# A minibinder for a 2Fe-2S ferredoxin-type protein

A tryptophan on a loop is the most distinctive residue of the site we are looking at. It belongs to our target, a 2Fe-2S ferredoxin-type domain-containing protein from Burkholderiales. Every structure and outcome here is a computational prediction, and none has been checked at the bench.

Here is the target: MHDEPPVPTITLAPLGARFPAGAGTVLQAAEAAGLDLPSSCRNGTCRTCLCRLQSGTVRYLVEWPGLSIEEKRDNYLLPCVAVATSDLVVSAPLAKRRV

And here is the starting minibinder, 72 residues long: GPPKLSDEEMYNKARLYLPPGYIKNTFGDYVERQLAKQGKSAKGMSKATRDRLFREFVRLNAPSLYEKLMNQ

Predicted starting complex, target first:
């Protein structure tokens, strides 16, 4: 009864899609929810998935995510290697619902 | 006195510890931003300028690596 941890909710702006973070990356959670986000390398290097956190926190699965310290301070994120550690609101204007 | 590692030595040693894609894309973007502050572009950038900016980038973004290399 009390053993279920809360699962973070991810909201994509401006599209307005909301979905659970699941166990994987922000990109994986969006794909599981039927959404397409820009991606290419999917290992944090090419920056094709670059977008911005409006709110929340993430941790990265790789030692060297392709973000400078300035970009981290400005709330840029790489959804392909980021894992939600709180509810997120992500500015992802290129997100599309998969038809 | 002179620095313990030249800019060229720092570039050659530090880049062995960083993924090539991180250098290409993240350092590359840093270079464009720093030169733009001076009204410059990265087109035709000298090796000396690259190496100087790379040292600064490593100091800011990988301080543990920077400290390790400066203390060997």
């Amino acid at each position: 009864m009390h053993d279920e941890p809360p699962v973070p909710t991810i909201t994509l702006a401006p599209l307005g899609a909301r979905f659970p973070a699941g166990a994987g990356t922000v990109l994986q959670a969006a794909e599981a929810a039927g959404l397409d986000l820009p991606s290419s390398c999917r290992n944090g290097t090419c920056r094709t998935c670059l977008c911005r956190l409006q709110s929340g926190t993430v941790r990265y699965l790789v030692e060297w995510p392709g973000l400078s310290i300035e970009e981290k301070r400005d709330n840029y994120l790489l959804p392909c290697v980021a894992v939600a550690t709180s509810d997120l609101v992500v500015s992802a204007p290129l997100a599309k619902r998969r038809v | 006195g002179p620095p313990k590692l030249s800019d060229e030595e720092m570039y050659n040693k530090a880049r062995l510890y960083l993924p090539p894609g991180y250098i290409k894309n993240t350092f590359g973007d840093y270079v464009e931003r720093q030169l733009a502050k001076q009204g410059k572009s990265a087109k035709g950038m000298s090796k000396a300028t690259r190496d100087r900016l790379f040292r600064e980038f490593v100091r800011l973004n990988a301080p543990s690596l920077y400290e390790k290399l400066m203390n060997q």

At the start, the binder's Leu18, Pro19, Tyr22 and Ala62 gather around that tryptophan, Trp64. Binder residues Asn25, Thr26 and Asn61 hydrogen-bond to the target backbone, while Asp29 and Arg33 face a charged patch made of the target's Arg47, Glu70 and Glu71. We build each candidate from the parent sequence, meaning the best design so far, and compare the two.

1. We begin with Y22V, which is expected to hurt badly. Tyr22, in the binder's second helix, lies against the target's Trp64, Pro65 and Gly66. With valine there is no reliable binding pose, probably because a short branched side chain cannot cover that stretch as a ring does.

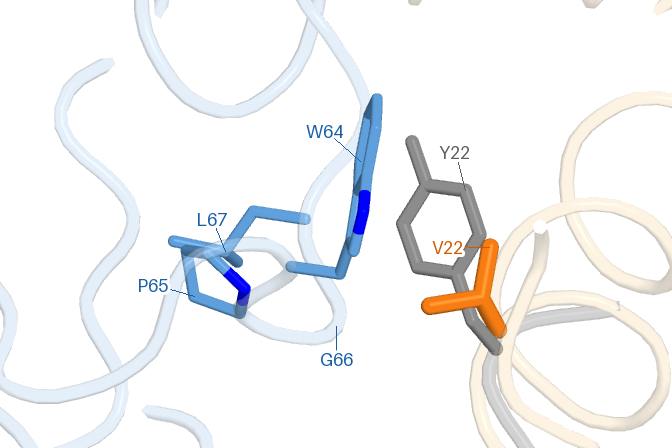
Y22V laid onto the parent pose, with the old side chain gray, the new one orange, and target residues Trp64 to Leu67 blue. Each close-up shows one of several predicted models, with close polar atoms joined by dashes; a bond that most other predictions lack is treated as absent in the text.

2. Together, L18V and G21H are expected to help. Valine, in a binder loop, keeps leucine's contact with target Trp64. In the second helix, where glycine only grazed target Thr45, histidine rests against Thr45 and Trp64 and hydrogen-bonds to the Trp64 backbone. Binder Tyr22 also gains packing and a backbone hydrogen bond with target Leu67. This comparison cannot divide the credit, and both mutations enter the parent sequence.

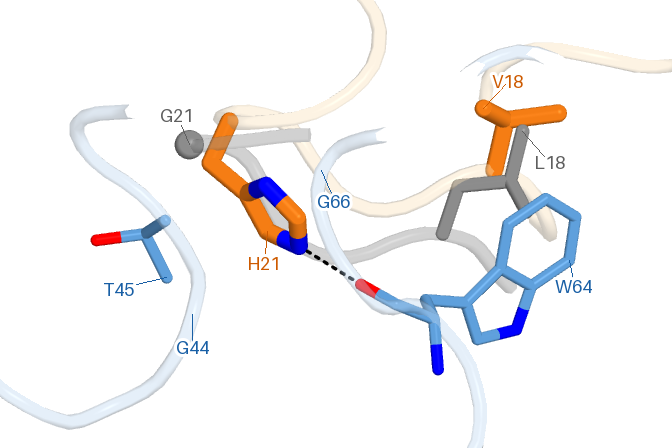
L18V and G21H beside target Gly44, Thr45, Trp64 and Gly66.

3. N25F is expected to hurt. Asn25, in the binder's second helix, hydrogen-bonds to the backbone of target Thr45. Phenylalanine's side chain cannot make that bond, which may be why this candidate has no dependable pose.

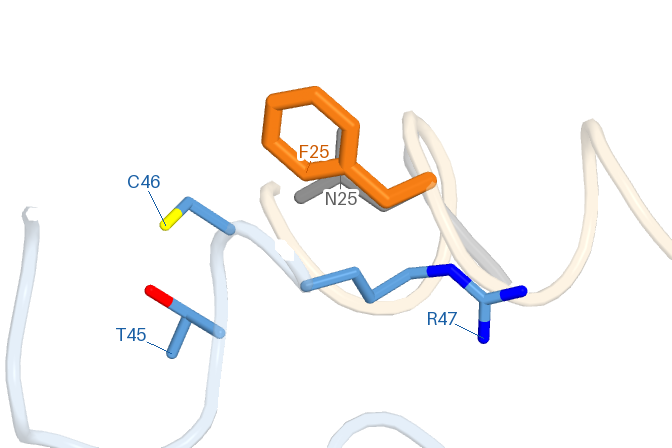
N25F with target Thr45, Cys46 and Arg47.

4. Now take V18L with H21D, a pair expected to hurt severely. In the parent sequence both positions touch target Trp64, and the histidine also meets Thr45. After the change the binder cannot be placed with confidence, and either mutation could be responsible.

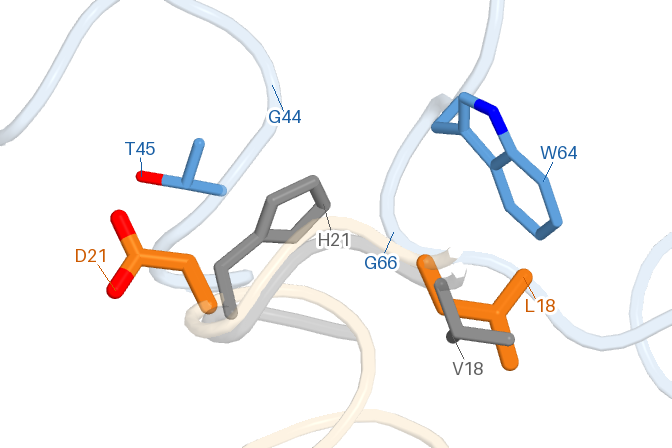
V18L and H21D overlaid on the parent pose, near target Thr45 and Trp64.

5. Combining D29L and N61W is expected to hurt a great deal. Asp29, in the binder's second helix, forms a salt bridge with target Arg47. Asn61, in the third, touches target Ser68 and hydrogen-bonds to the Ile69 backbone. The pose becomes uncertain, perhaps through lost polar interactions or tryptophan's bulk, though we cannot separate the mutations.

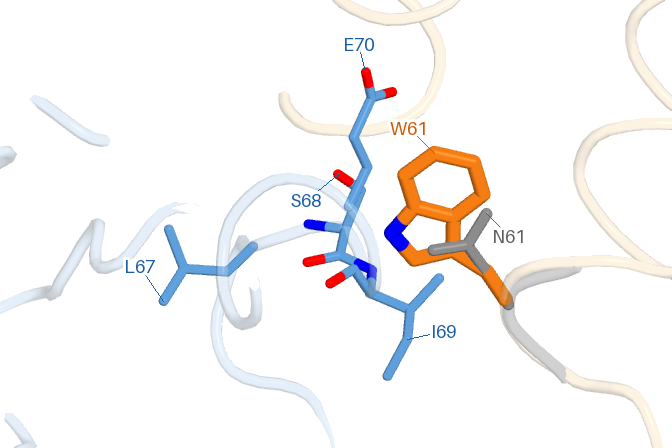
N61W laid onto the parent pose, with target Leu67 to Glu70.

6. For P19Q, the expectation is that it hurts greatly. The binder's loop proline sits against target Trp64, and glutamine leaves no trustworthy pose. Proline restrains the backbone and stacks well on aromatic rings, and a flexible polar residue plausibly gives up both advantages.

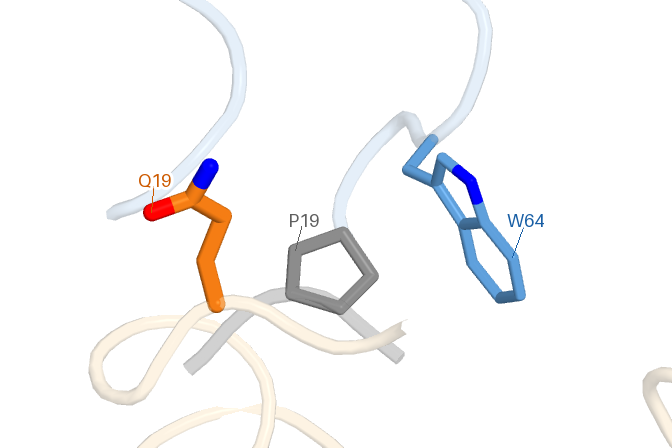
P19Q overlaid on the parent pose beside target Trp64.

7. The mutation V18F is expected to hurt. Phenylalanine meets target Trp64 just as valine does, and elsewhere binder Asp29 is no longer close to the like charge of target Glu71. These contacts do not explain the decline.

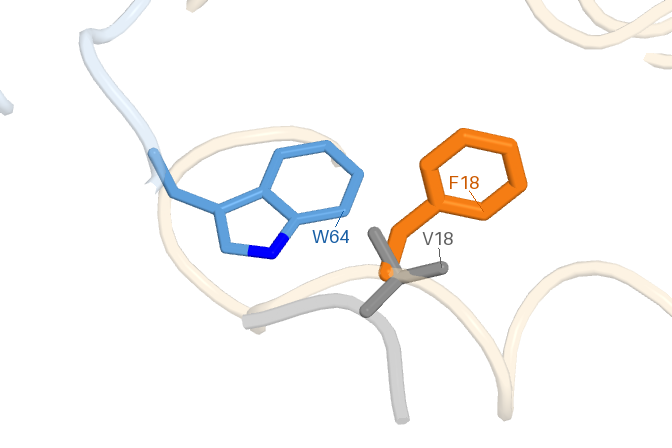
V18F next to target Trp64.

8. Back at the proline, P19L is expected to hurt sharply. The packing against target Trp64 gives way to an uncertain pose. Since hydrophobic leucine fares as poorly as polar glutamine, we can infer that proline's shape or rigidity is what matters.

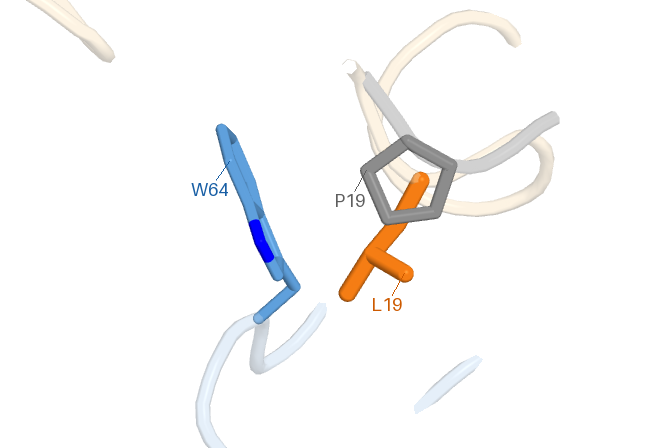
P19L laid onto the parent pose, with target Trp64.

9. H21D paired with V31A is expected to make little difference, so the parent sequence stands. Aspartate still touches target Thr45 but loses histidine's contacts with Trp64. Position 31, also in the second helix, has no steady target contact before or after. Binder Asn25 gains packing against Thr45, Tyr22 loses its packing against target Leu67, and Asp29 is no longer near target Glu71. Histidine's extra contacts thus look dispensable, which casts suspicion on the leucine in candidate 4.

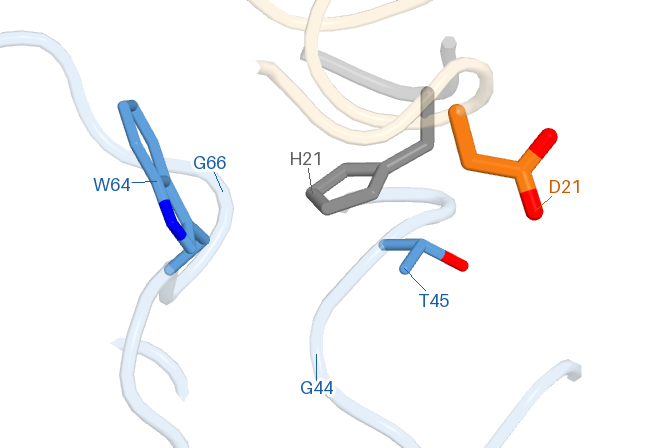
H21D with target Gly44, Thr45, Trp64 and Gly66.

10. Next comes N25Y, and it is expected to hurt. Asparagine's hydrogen bond to the target's Thr45 backbone is exchanged for glancing contact with Thr45 and Arg47. As with phenylalanine, a large ring seems a poor substitute for a small, well-placed amide.

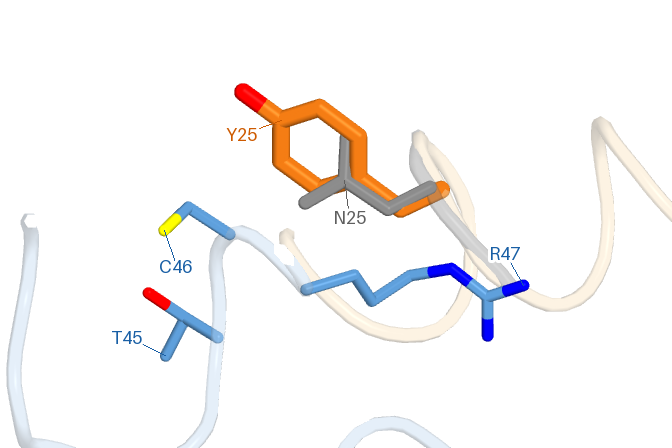
N25Y beside target Thr45, Cys46 and Arg47.

11. H21G is expected to help. Glycine gives up histidine's packing and hydrogen bond and only brushes target Thr45. Binder Tyr22 loses its packing against target Leu67, while binder Arg33 gains a hydrogen bond to target Ser68. Possibly the helix settles better without a side chain here. This becomes the parent sequence, and because it differs from the start only by L18V, we can now credit valine with a predicted benefit of its own.

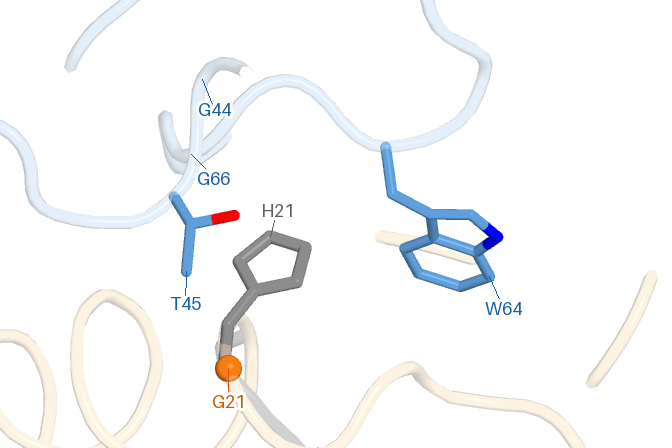
H21G near target Gly44, Thr45, Trp64 and Gly66.

12. Adding a methyl group through G21A is expected to hurt. Alanine presses against target Thr45, which glycine hardly reached. Histidine and aspartate touched that residue too, so a side chain here may hold the helix away from its preferred position.

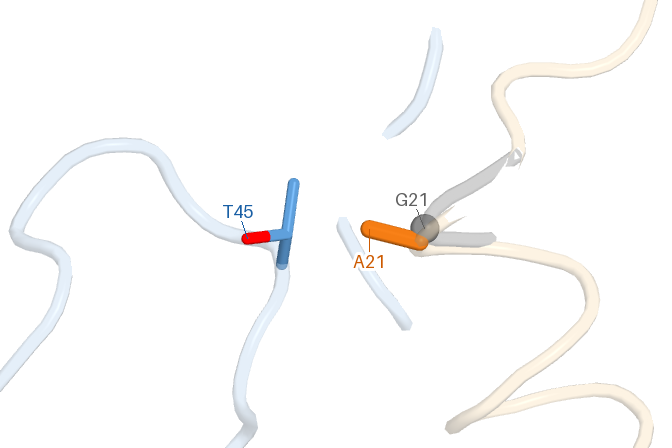
G21A beside target Thr45.

13. In the binder's third helix, F57M is expected to hurt substantially. Phenylalanine makes only marginal contact with target Ser68, yet methionine leaves no convincing pose. That contact cannot account for so large an effect, and the ring may instead support the binder's own fold.

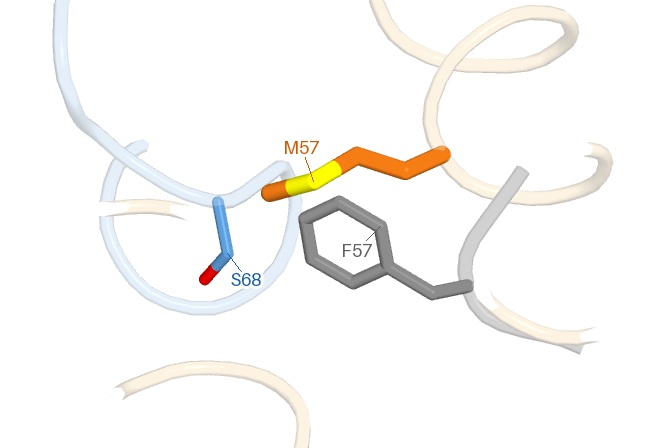
F57M with target Ser68.

14. With Y22N, the change is expected to hurt badly. Tyrosine spans target Trp64, Pro65 and Gly66 and hydrogen-bonds to the Leu67 backbone, whereas asparagine yields no reliable placement. Neither a small hydrophobic residue nor a small polar one has replaced it, which suggests that its reach and broad ring matter.

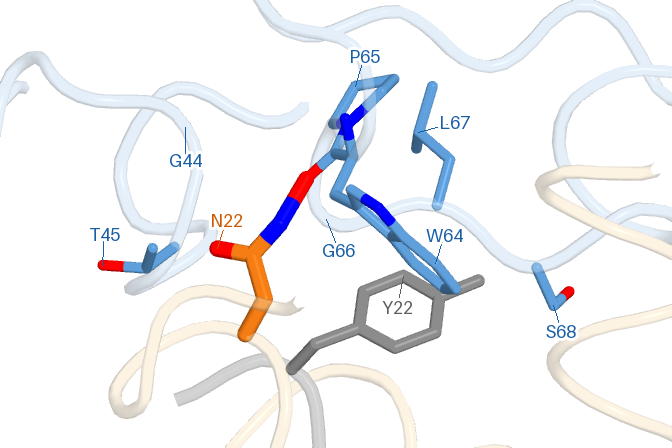
Y22N among target Gly44, Thr45 and Trp64 to Ser68.

15. T26H is expected to hurt severely. Thr26, in the binder's second helix, nestles against target Gly66, Leu67 and Ser68 and hydrogen-bonds to the Gly66 backbone. With histidine the pose is in doubt, probably because the ring is too large for so close a fit.

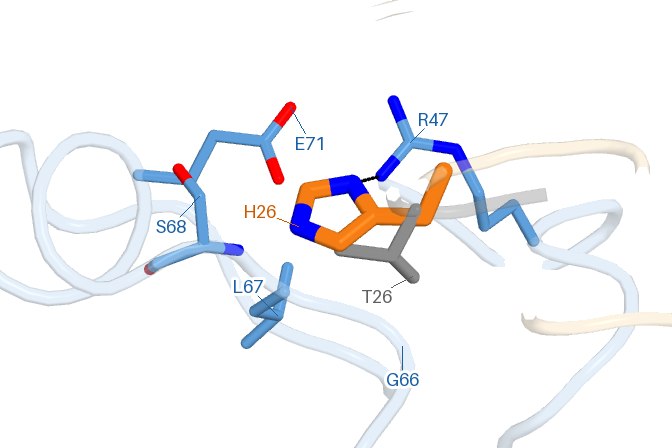
T26H with target Arg47, Gly66, Leu67, Ser68 and Glu71.

16. We turn to D29A, which is expected to help. Aspartate packs against target Arg47 and forms a salt bridge with it, but also lies near the negative Glu71. Alanine scarcely touches either. In this patch of mixed charge, relieving repulsion may be worth more than keeping the salt bridge. The mutation is carried forward.

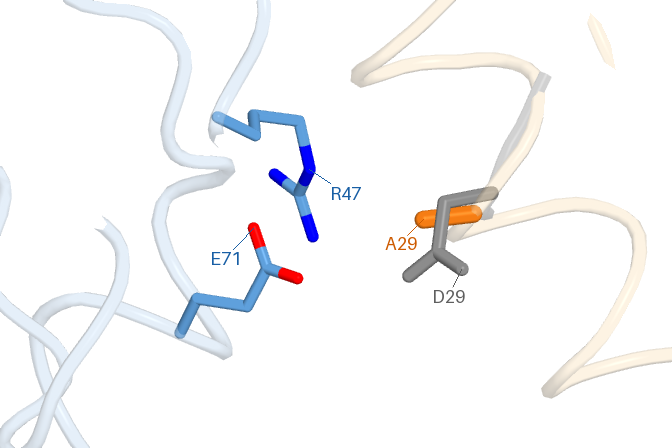
D29A beside target Arg47 and Glu71.

That makes candidate 16 our best design. It differs from the start by L18V and D29A, is predicted to be far better, and has a confidently modelled interface.

Its sequence is: GPPKLSDEEMYNKARLYVPPGYIKNTFGAYVERQLAKQGKSAKGMSKATRDRLFREFVRLNAPSLYEKLMNQ

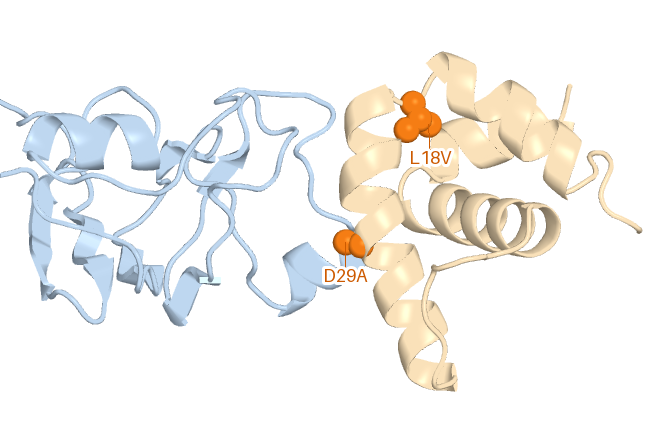
The whole final complex, with the target pale blue, the binder pale orange, and the side chains changed by L18V and D29A as orange spheres.

So what does this target want from a binder? Around its Trp64, the predictions favor a compact valine at binder position 18, proline at 19 and tyrosine at 22, with Ala62 alongside. Along the target backbone they favor small hydrogen-bonding side chains, with binder Asn25 reaching Thr45 and binder Thr26 reaching Gly66. Binder Asn61 plays a similar part at Ile69, although it was never changed alone. At the charged patch, alanine is preferred to aspartate at binder position 29, while Arg33, which was never varied, forms salt bridges with target Glu70 and Glu71.

The predictions also favor keeping the binder's Gly21 and Phe57, however little they touch the target. They argue against larger residues at 18, 21 and 26, aromatic rings at 25, smaller residues at 22, and giving up the proline at 19.